The target was a DUF433 domain-containing protein from an Anaerolineae bacterium, possibly a single domain of it: MSRETEYFSMTYIERKPNTTMYRVKGKGVTVAFLVDYIDDPEWPVARIAKAYGLTPAEIHAAWAFYYDHQAEIDEARRRNHEFYESLPSYREYFERKQRETNNEERSEER

The starting binder was a nanobody (VHH) of 116 residues: EVQLVESGGGLVQAGGSLRLSCAASGSIAGVAFAGWYRQAPGKQRVVVASINSKGKIKYSNSVKGRFTISRDNAKNTVYLQMNSLKPEDTAVYYCWLAGQTGRAYWGQGTQVTVSS

Structure prediction before any mutation:
Amino acid sequence: MSRETEYFSMTYIERKPNTTMYRVKGKGVTVAFLVDYIDDPEWPVARIAKAYGLTPAEIHAAWAFYYDHQAEIDEARRRNHEFYESLPSYREYFERKQRETNNEERSEER
Amino acid sequence: EVQLVESGGGLVQAGGSLRLSCAASGSIAGVAFAGWYRQAPGKQRVVVASINSKGKIKYSNSVKGRFTISRDNAKNTVYLQMNSLKPEDTAVYYCWLAGQTGRAYWGQGTQVTVSS
């Protein structure tokens, strides 16, 4: 038997180059989105998994990752909630939306 | 990709009601926020109502008590029930969705005209 402690890592969470959001690997669902479901009695893991096409492992990994990165992710959640709940003007919203669309089209043209 | 189609707009007298629908071509179960905003001629767009994935709702002060937003994940549809309509509510109404992936979508708009 080994006399040394074995360590294991599992890769569930990714962040693509030049982006800021932590996501479930290969699925695109953000850690910040899944944090809204922590300790929600109406949303057991099985319901979350079915609703968003995730496994229980992915959901628990997202929450574990959150607890290791709370300050960063809570700040992102705060910015998202402020943006959507207090959309300041249509100009800023549409300019952001247009930039997102143009970036997607430019990427696809490669 | 999600496509949105708004419907239910039209001409209505003050005090009347309309129900707007925003039908999505894909599942909205993972939508972080959905909402309605409106734009009157020559005015800036204003968000009037939003609802998140867990059902938390927010309204602008100008529509509180008169408008009700809802979502039906089984039908992939977001609704705006507009009661006690006023001429000031005359605008093009747009729905928007922001998904769990950070992408946002919006529809083409539906005209609401409230005559006095």

The site was mostly helical. One stretch of the target supplied Phe33, Asp36 and Tyr37, and another supplied Asn80, Phe83, Tyr84, Leu87 and Phe94, while loops added Met21, Arg23, Thr30, Asp40 and Trp43. Numbering runs sequentially along each chain, with no antibody scheme. Every structure and binding verdict came from computation, not measurement. The starting nanobody, the first running best, could not be placed reliably on the target.

G30D, in CDR1, was predicted to bind worse than the start. It put a charged side chain at a flexible glycine, but neither design had a dependable pose, so no contact could explain the loss.

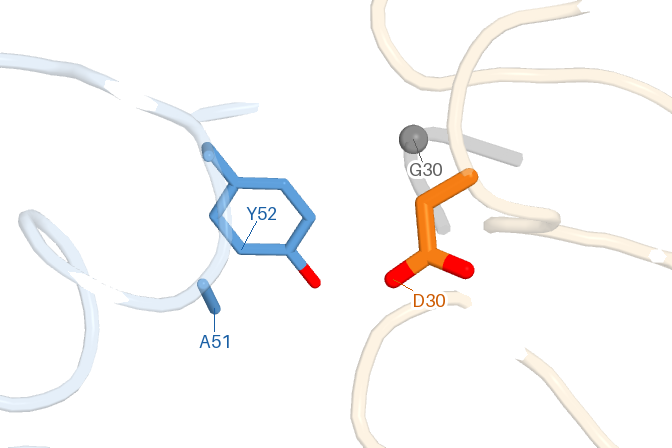
G30D near target Ala51 and Tyr52, with the old binder laid onto the new pose, the old residue in gray, the new in orange and target residues in blue. Throughout, dashed lines are the polar contacts of just the one model drawn; some don't hold up in repeat predictions, and the text doesn't count them.

G102I+R103G, in CDR3, left predicted affinity about the same and was not kept. The pair added a branched hydrophobic side chain and removed a positive charge next to it, and the binder's placement remained uncertain.

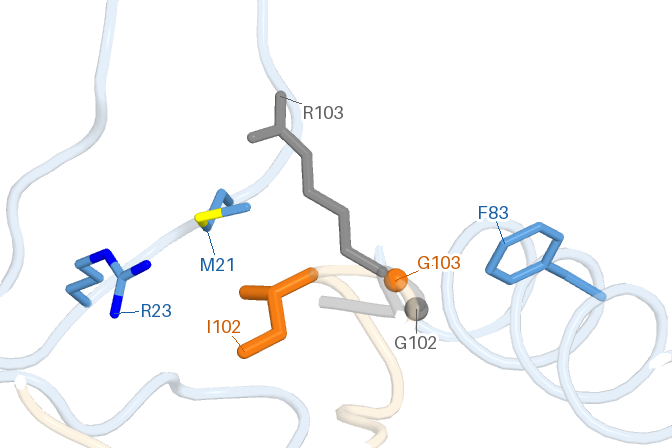
G102I+R103G near target Met21, Arg23 and Phe83, with the old binder laid onto the new pose.

K58F, in CDR2, was computed to be unfavorable. An aromatic ring replaced a flexible, charged side chain, but without a settled binding mode the cause could not be traced.

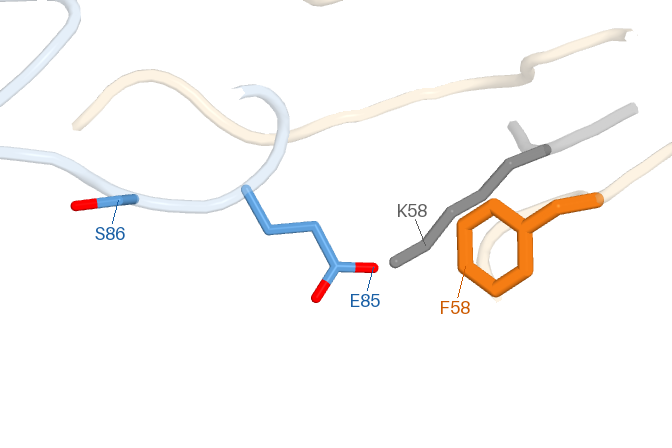
K58F with target Glu85 and Ser86.

S53L, also in CDR2, gave weaker predicted binding. It exchanged a small hydroxyl side chain for a larger nonpolar one, again with no trustworthy pose to interpret. The start remained the running best.

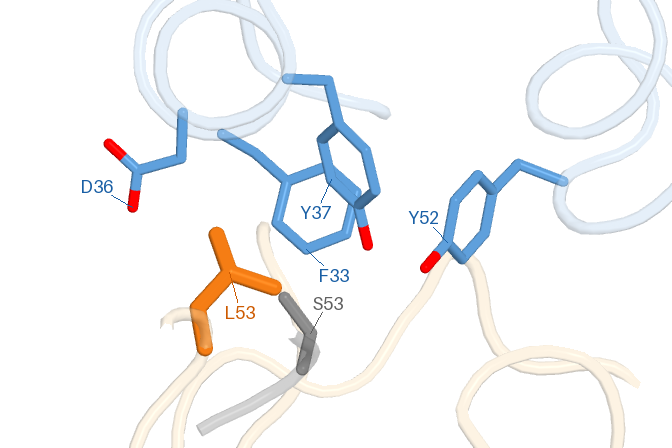
S53L with target Phe33, Asp36, Tyr37 and Tyr52.

A32P+G102L brought a large predicted gain and became the running best. The nanobody now took a defined position. Its Pro32, in CDR1, lay against target Phe33 and Tyr84, and its Leu102, in CDR3, nestled against target Asn80, Phe83 and Tyr84. Proline offers a compact nonpolar ring to aromatic neighbors, and leucine supplies hydrophobic surface that glycine lacks. Both also restrict the backbone, so they may have steadied the loops around target Tyr84. Neither could be credited alone, and the earlier mutant carrying Ile102 suggested that hydrophobicity at that position was not enough in itself.

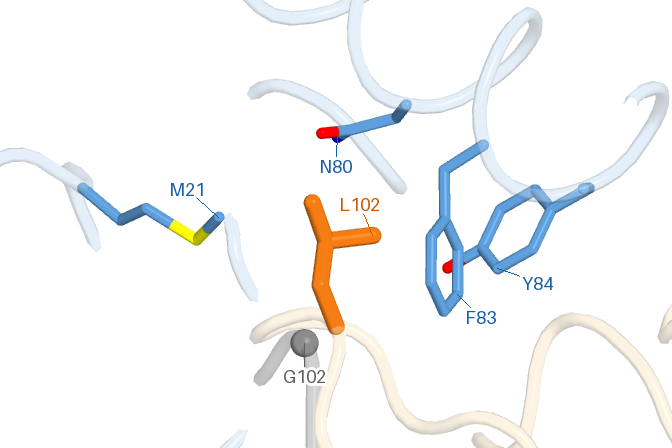
G102L with target Met21, Asn80, Phe83 and Tyr84, with the old binder laid onto the new pose.

A98S, in CDR3, lowered predicted affinity. Binder Ala98 had rested against target Phe83 and Tyr84, whereas serine only grazed Tyr84. The nanobody shifted, and its Pro32 and Leu102 also lost their packing against that tyrosine. A hydroxyl was probably a poor match for an aromatic patch that suited a methyl group.

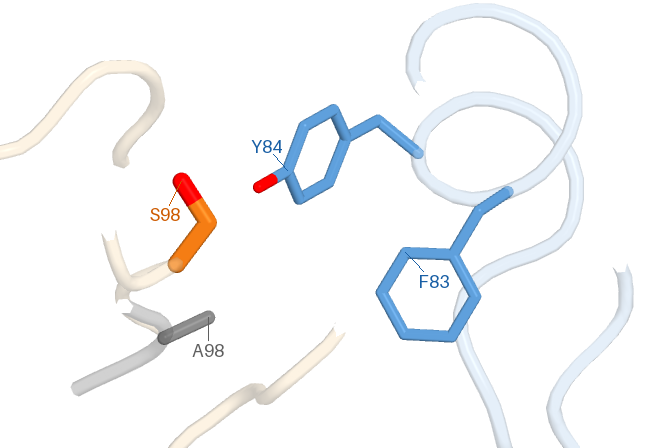
A98S with target Phe83 and Tyr84.

F33Y+S53T+A98F+G99P was predicted to bind far worse, and the defined pose was lost. In the running best, binder Phe33 and Ala98 had packed against target Tyr84, and the backbone of binder Gly99 had hydrogen-bonded to it. Binder Ser53 had touched target Phe33 and hydrogen-bonded to target Tyr37. A bulky ring at 98 could have crowded the interface, and proline at 99 could have distorted the backbone, but the individual effects could not be separated.

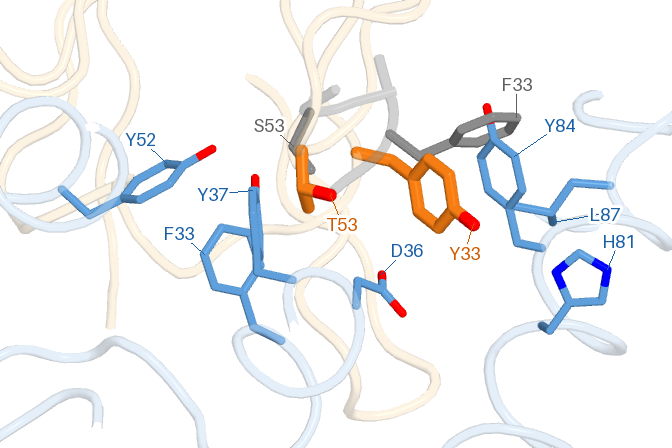
S53T and F33Y with target Phe33, Tyr37, Tyr84 and Leu87 among the surrounding residues.

T101D, in CDR3, was computed to be favorable and joined A32P+G102L in the running best. Both threonine and aspartate made only glancing contact with target Met21 and Arg23, so direct contacts did not explain the gain. Longer-range attraction between the new carboxylate and the arginine was a plausible cause.

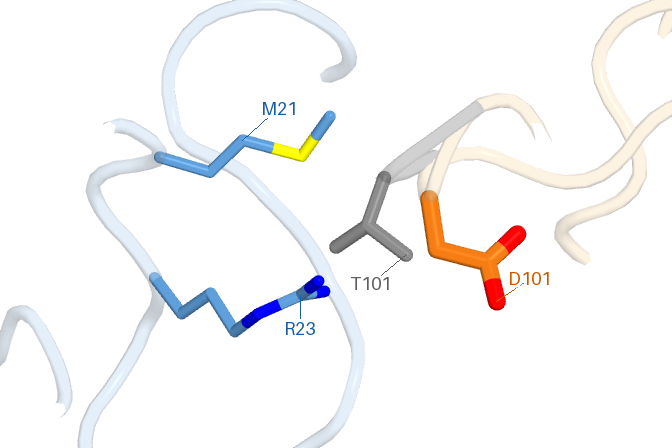
T101D with target Met21 and Arg23.

A98G+A104L produced a predicted loss. Binder Ala104 had made no lasting contact, and leucine there reached target Phe83, Leu87 and Tyr93. Glycine at 98, however, only skimmed target Tyr84, where alanine had packed. The pose moved, and binder Gln100 gained packing against target Thr30. Read alongside A98S, this suggested that losing the methyl group cost more than the new contacts returned, although the mutant did not isolate that effect.

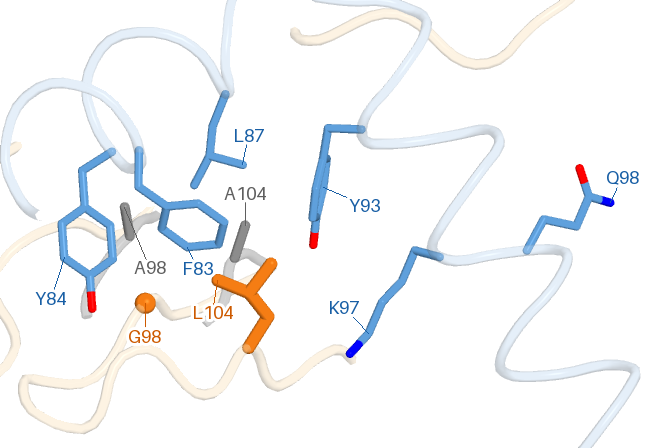
A98G+A104L with target Phe83, Tyr84, Leu87 and Tyr93 among the surrounding residues.

S53I+K54Q, in CDR2, made predicted binding far weaker, leaving no reliable pose. Binder Lys54 had formed a salt bridge with target Asp40, hydrogen-bonded to the backbone of target Asp36, and lain along target Asp36, Tyr37 and Trp43. Lysine suits such a patch because its hydrocarbon stem can cover rings while its charged tip meets an acid. Glutamine lacks that charge, and isoleucine lacks the hydroxyl that binder Ser53 offered target Tyr37. Either change, or both, may have been responsible.

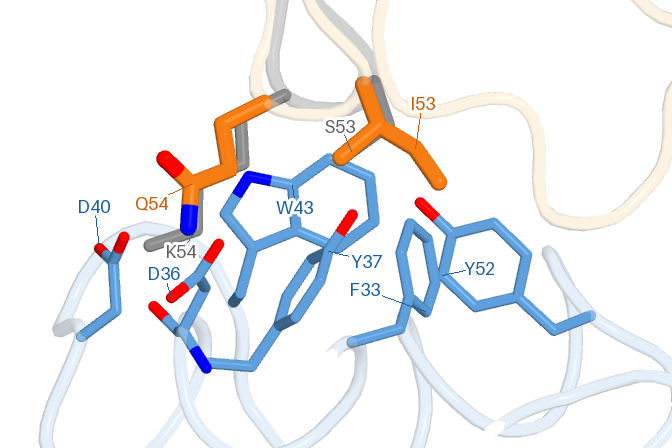
S53I+K54Q near target Phe33, Asp36, Tyr37, Asp40 and Trp43, with the mutant laid onto the earlier design's pose.

P32N was predicted to bind worse. Asparagine kept the contact with target Phe33 but lost the one with target Tyr84. Binder Ala29 gained packing against target Gly28 and Val29, and the backbone of binder Ser53 gained a hydrogen bond to target Tyr37, yet these did not compensate. This single substitution supported a role for the proline itself, probably as a rigid, nonpolar link between the target's aromatic rings.

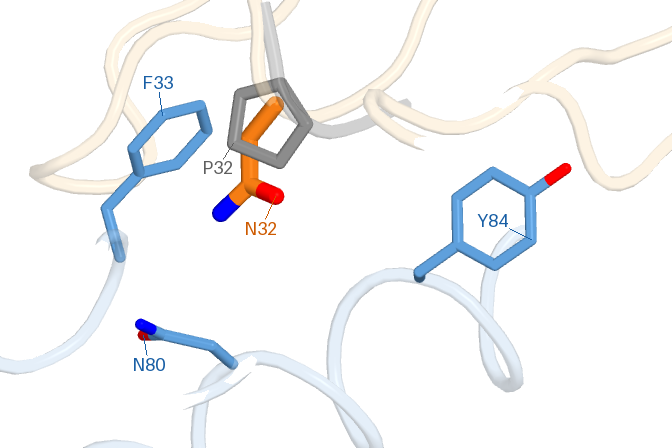
P32N with target Phe33, Asn80 and Tyr84.

P32V+K54F+L102K+Y105Q caused a large predicted loss, and the binder could no longer be placed with confidence. Besides removing the proline, it took away the charge paired with target Asp40 and introduced a charge where binder Leu102 had met target Met21, Asn80, Phe83 and Tyr84. Any of these could have hurt. Binder Tyr105 had made no persistent contact with the target.

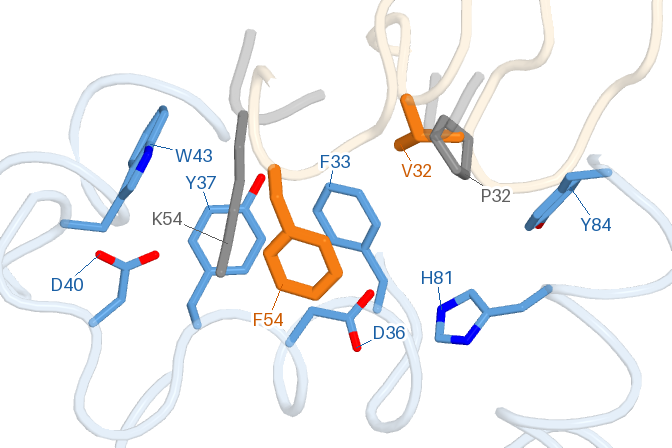
K54F and P32V near target Phe33, Tyr37, Asp40, Trp43 and Tyr84, with the mutant laid onto the earlier design's pose.

With G30F+S53I+L102I+Y105H, predicted affinity was far lower and no dependable pose emerged. Binder Gly30 had only brushed target Phe33 and Tyr52, and there may have been little room for a ring. Isoleucine at 53 again removed the hydroxyl facing target Tyr37, while at 102 it moved the branch point of a side chain fitted against target Phe83 and Tyr84. The loss could not be assigned to any one substitution.

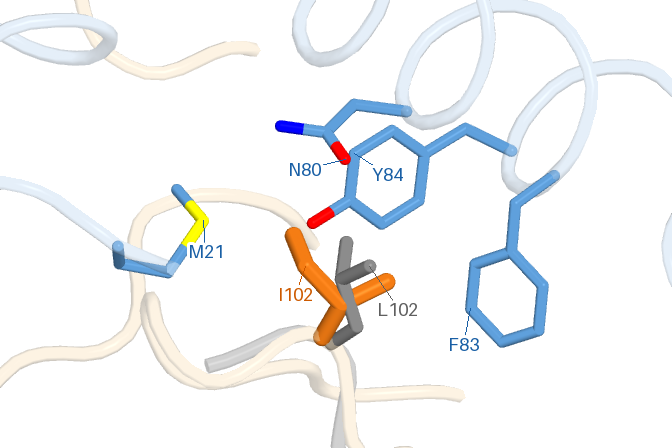
L102I with target Met21, Asn80, Phe83 and Tyr84.

P32W+Q100T was computed to be unfavorable. Tryptophan lay against target Ala32, Phe33 and His81 and hydrogen-bonded to target Asp36. Threonine, like the glutamine before it, hydrogen-bonded with target Thr30 and touched target Phe33, and it added a bond to the backbone of target Gly28. The pose shifted, bringing binder Ala29, Tyr37 and Trp96 against target Gly28, Tyr90 and Tyr84, respectively. Meanwhile binder positions 32, 99 and 102 all lost their hold on target Tyr84, and Leu102 also left target Phe83. The original arrangement there appeared to be worth more than the new contacts.

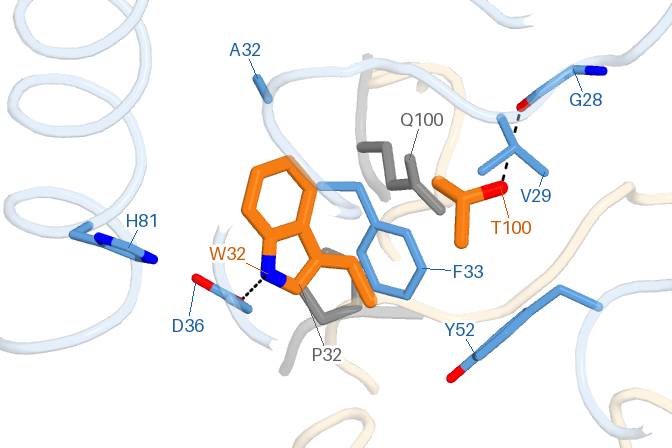
P32W+Q100T with target Gly28, Ala32, Phe33, Asp36 and His81 among the surrounding residues.

F33L+I57K+G99L+A104L was predicted to bind better, and all four substitutions entered the running best. Binder Leu33 kept the contact with target Tyr84 and added target Leu87, while binder Leu104 reached target Leu87 and Phe94. Binder Leu99 preserved the backbone hydrogen bond to target Tyr84, and position 57 made no stable contact before or after. Elsewhere, binder Asp101 now packed against target Met21 and formed a salt bridge with target Arg23, although binder Lys54 stopped packing against target Asp36. Wider hydrophobic coverage and the new charge pair were likely contributors, but no substitution was isolated. Unlike the earlier mutant with A104L, this one retained Ala98.

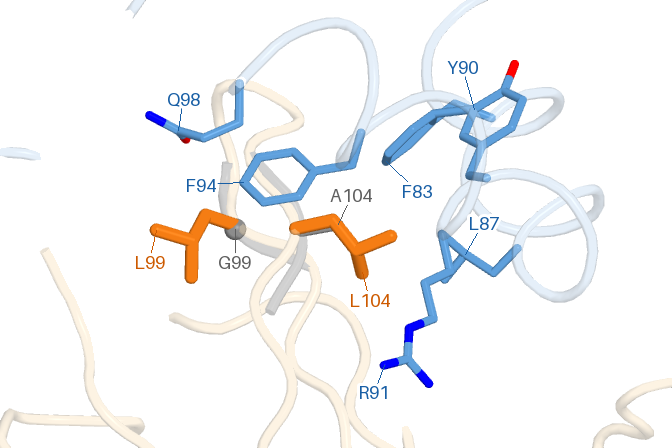
A104L and G99L with target Phe83, Leu87, Tyr90, Arg91, Phe94 and Gln98.

S53T+Q100P left predicted binding far weaker, with no settled pose. Binder Gln100 had hydrogen-bonded to both the backbone and side chain of target Thr30 and leaned on target Phe33. Proline has no hydrogen-bond donor and constrains the loop. Threonine at 53 kept a hydroxyl but added a methyl group near target Phe33 and Tyr37, so crowding there may also have contributed.

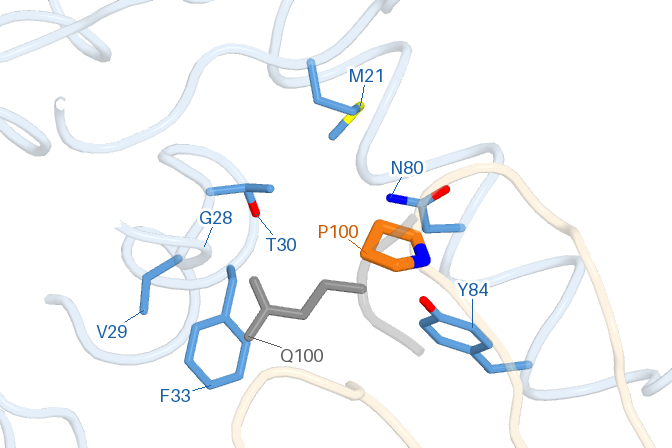
Q100P with target Gly28, Val29, Thr30 and Phe33 among the surrounding residues.

A29E, in CDR1, gave a predicted loss. Alanine had lightly touched target Ala51 and Tyr52, and glutamate packed against that tyrosine, so the contacts did not account for the result. One possibility was the cost of partly burying a charge without a partner.

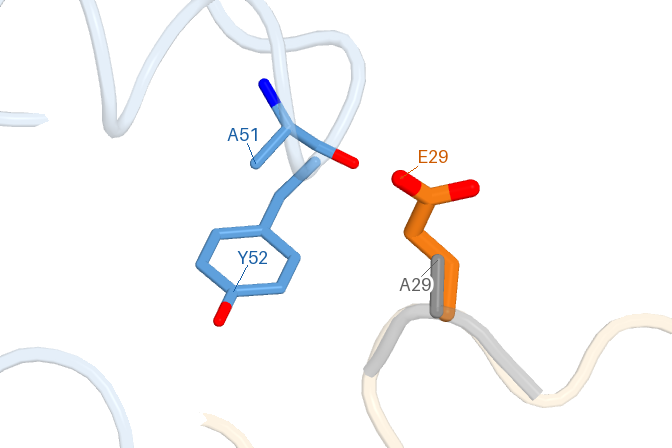
A29E with target Ala51 and Tyr52.

L33V, also in CDR1, left predicted affinity essentially unchanged and was not carried forward. The shorter valine still met target Tyr84 but no longer reached target Leu87, suggesting that the latter contact was dispensable at this position.

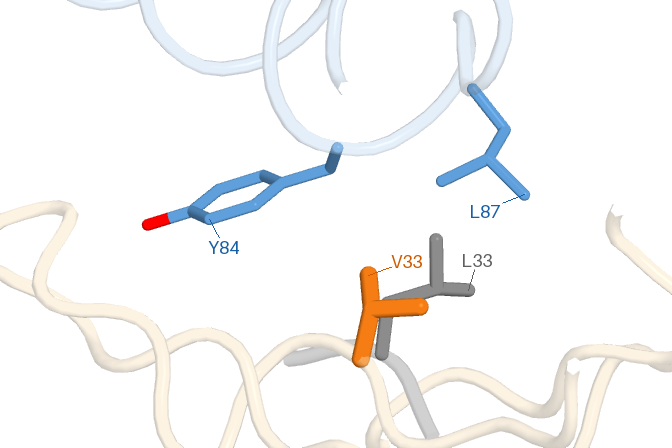
L33V with target Tyr84 and Leu87.

The best design overall was A32P+F33L+I57K+G99L+T101D+G102L+A104L, which had a confidently modelled interface and was predicted to bind far better than the start: EVQLVESGGGLVQAGGSLRLSCAASGSIAGVPLAGWYRQAPGKQRVVVASINSKGKKKYSNSVKGRFTISRDNAKNTVYLQMNSLKPEDTAVYYCWLALQDLRLYWGQGTQVTVSS

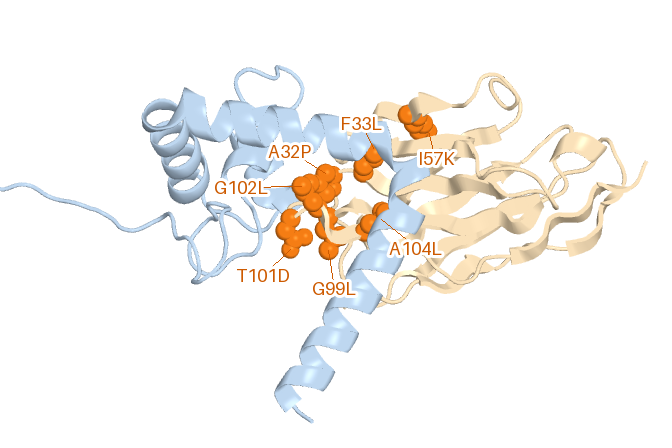
The final complex, with the target in pale blue, the binder in pale orange and side chains that differ from the start as orange spheres.

The predictions favored a binder that surrounded target Tyr84 with closely fitting nonpolar groups: proline at 32, alanine at 98, leucine at 102 and either leucine or valine at 33, with a backbone hydrogen bond from 99. Binder Trp96 and Leu104 extended this surface over target Leu87, with Leu104 also reaching target Phe94. From the binder's framework, Val47 met target Pro88, and Trp106 met target Phe94 and Glu95. Around that core, the favored binder residues were polar and matched to a partner: a small Ser53 for target Tyr37, a positive Lys54 for target Asp40, a hydrogen-bonding Gln100 for target Thr30 and a negative Asp101 for target Arg23.

The predictions disfavored replacing binder Pro32 or Ala98, placing acids at 29 or 30, and gaining outlying contacts at the expense of those around target Tyr84. Every mutant that enlarged binder Ser53 or replaced Lys54 or Gln100 was also predicted to bind worse, although most of that evidence came from combined substitutions.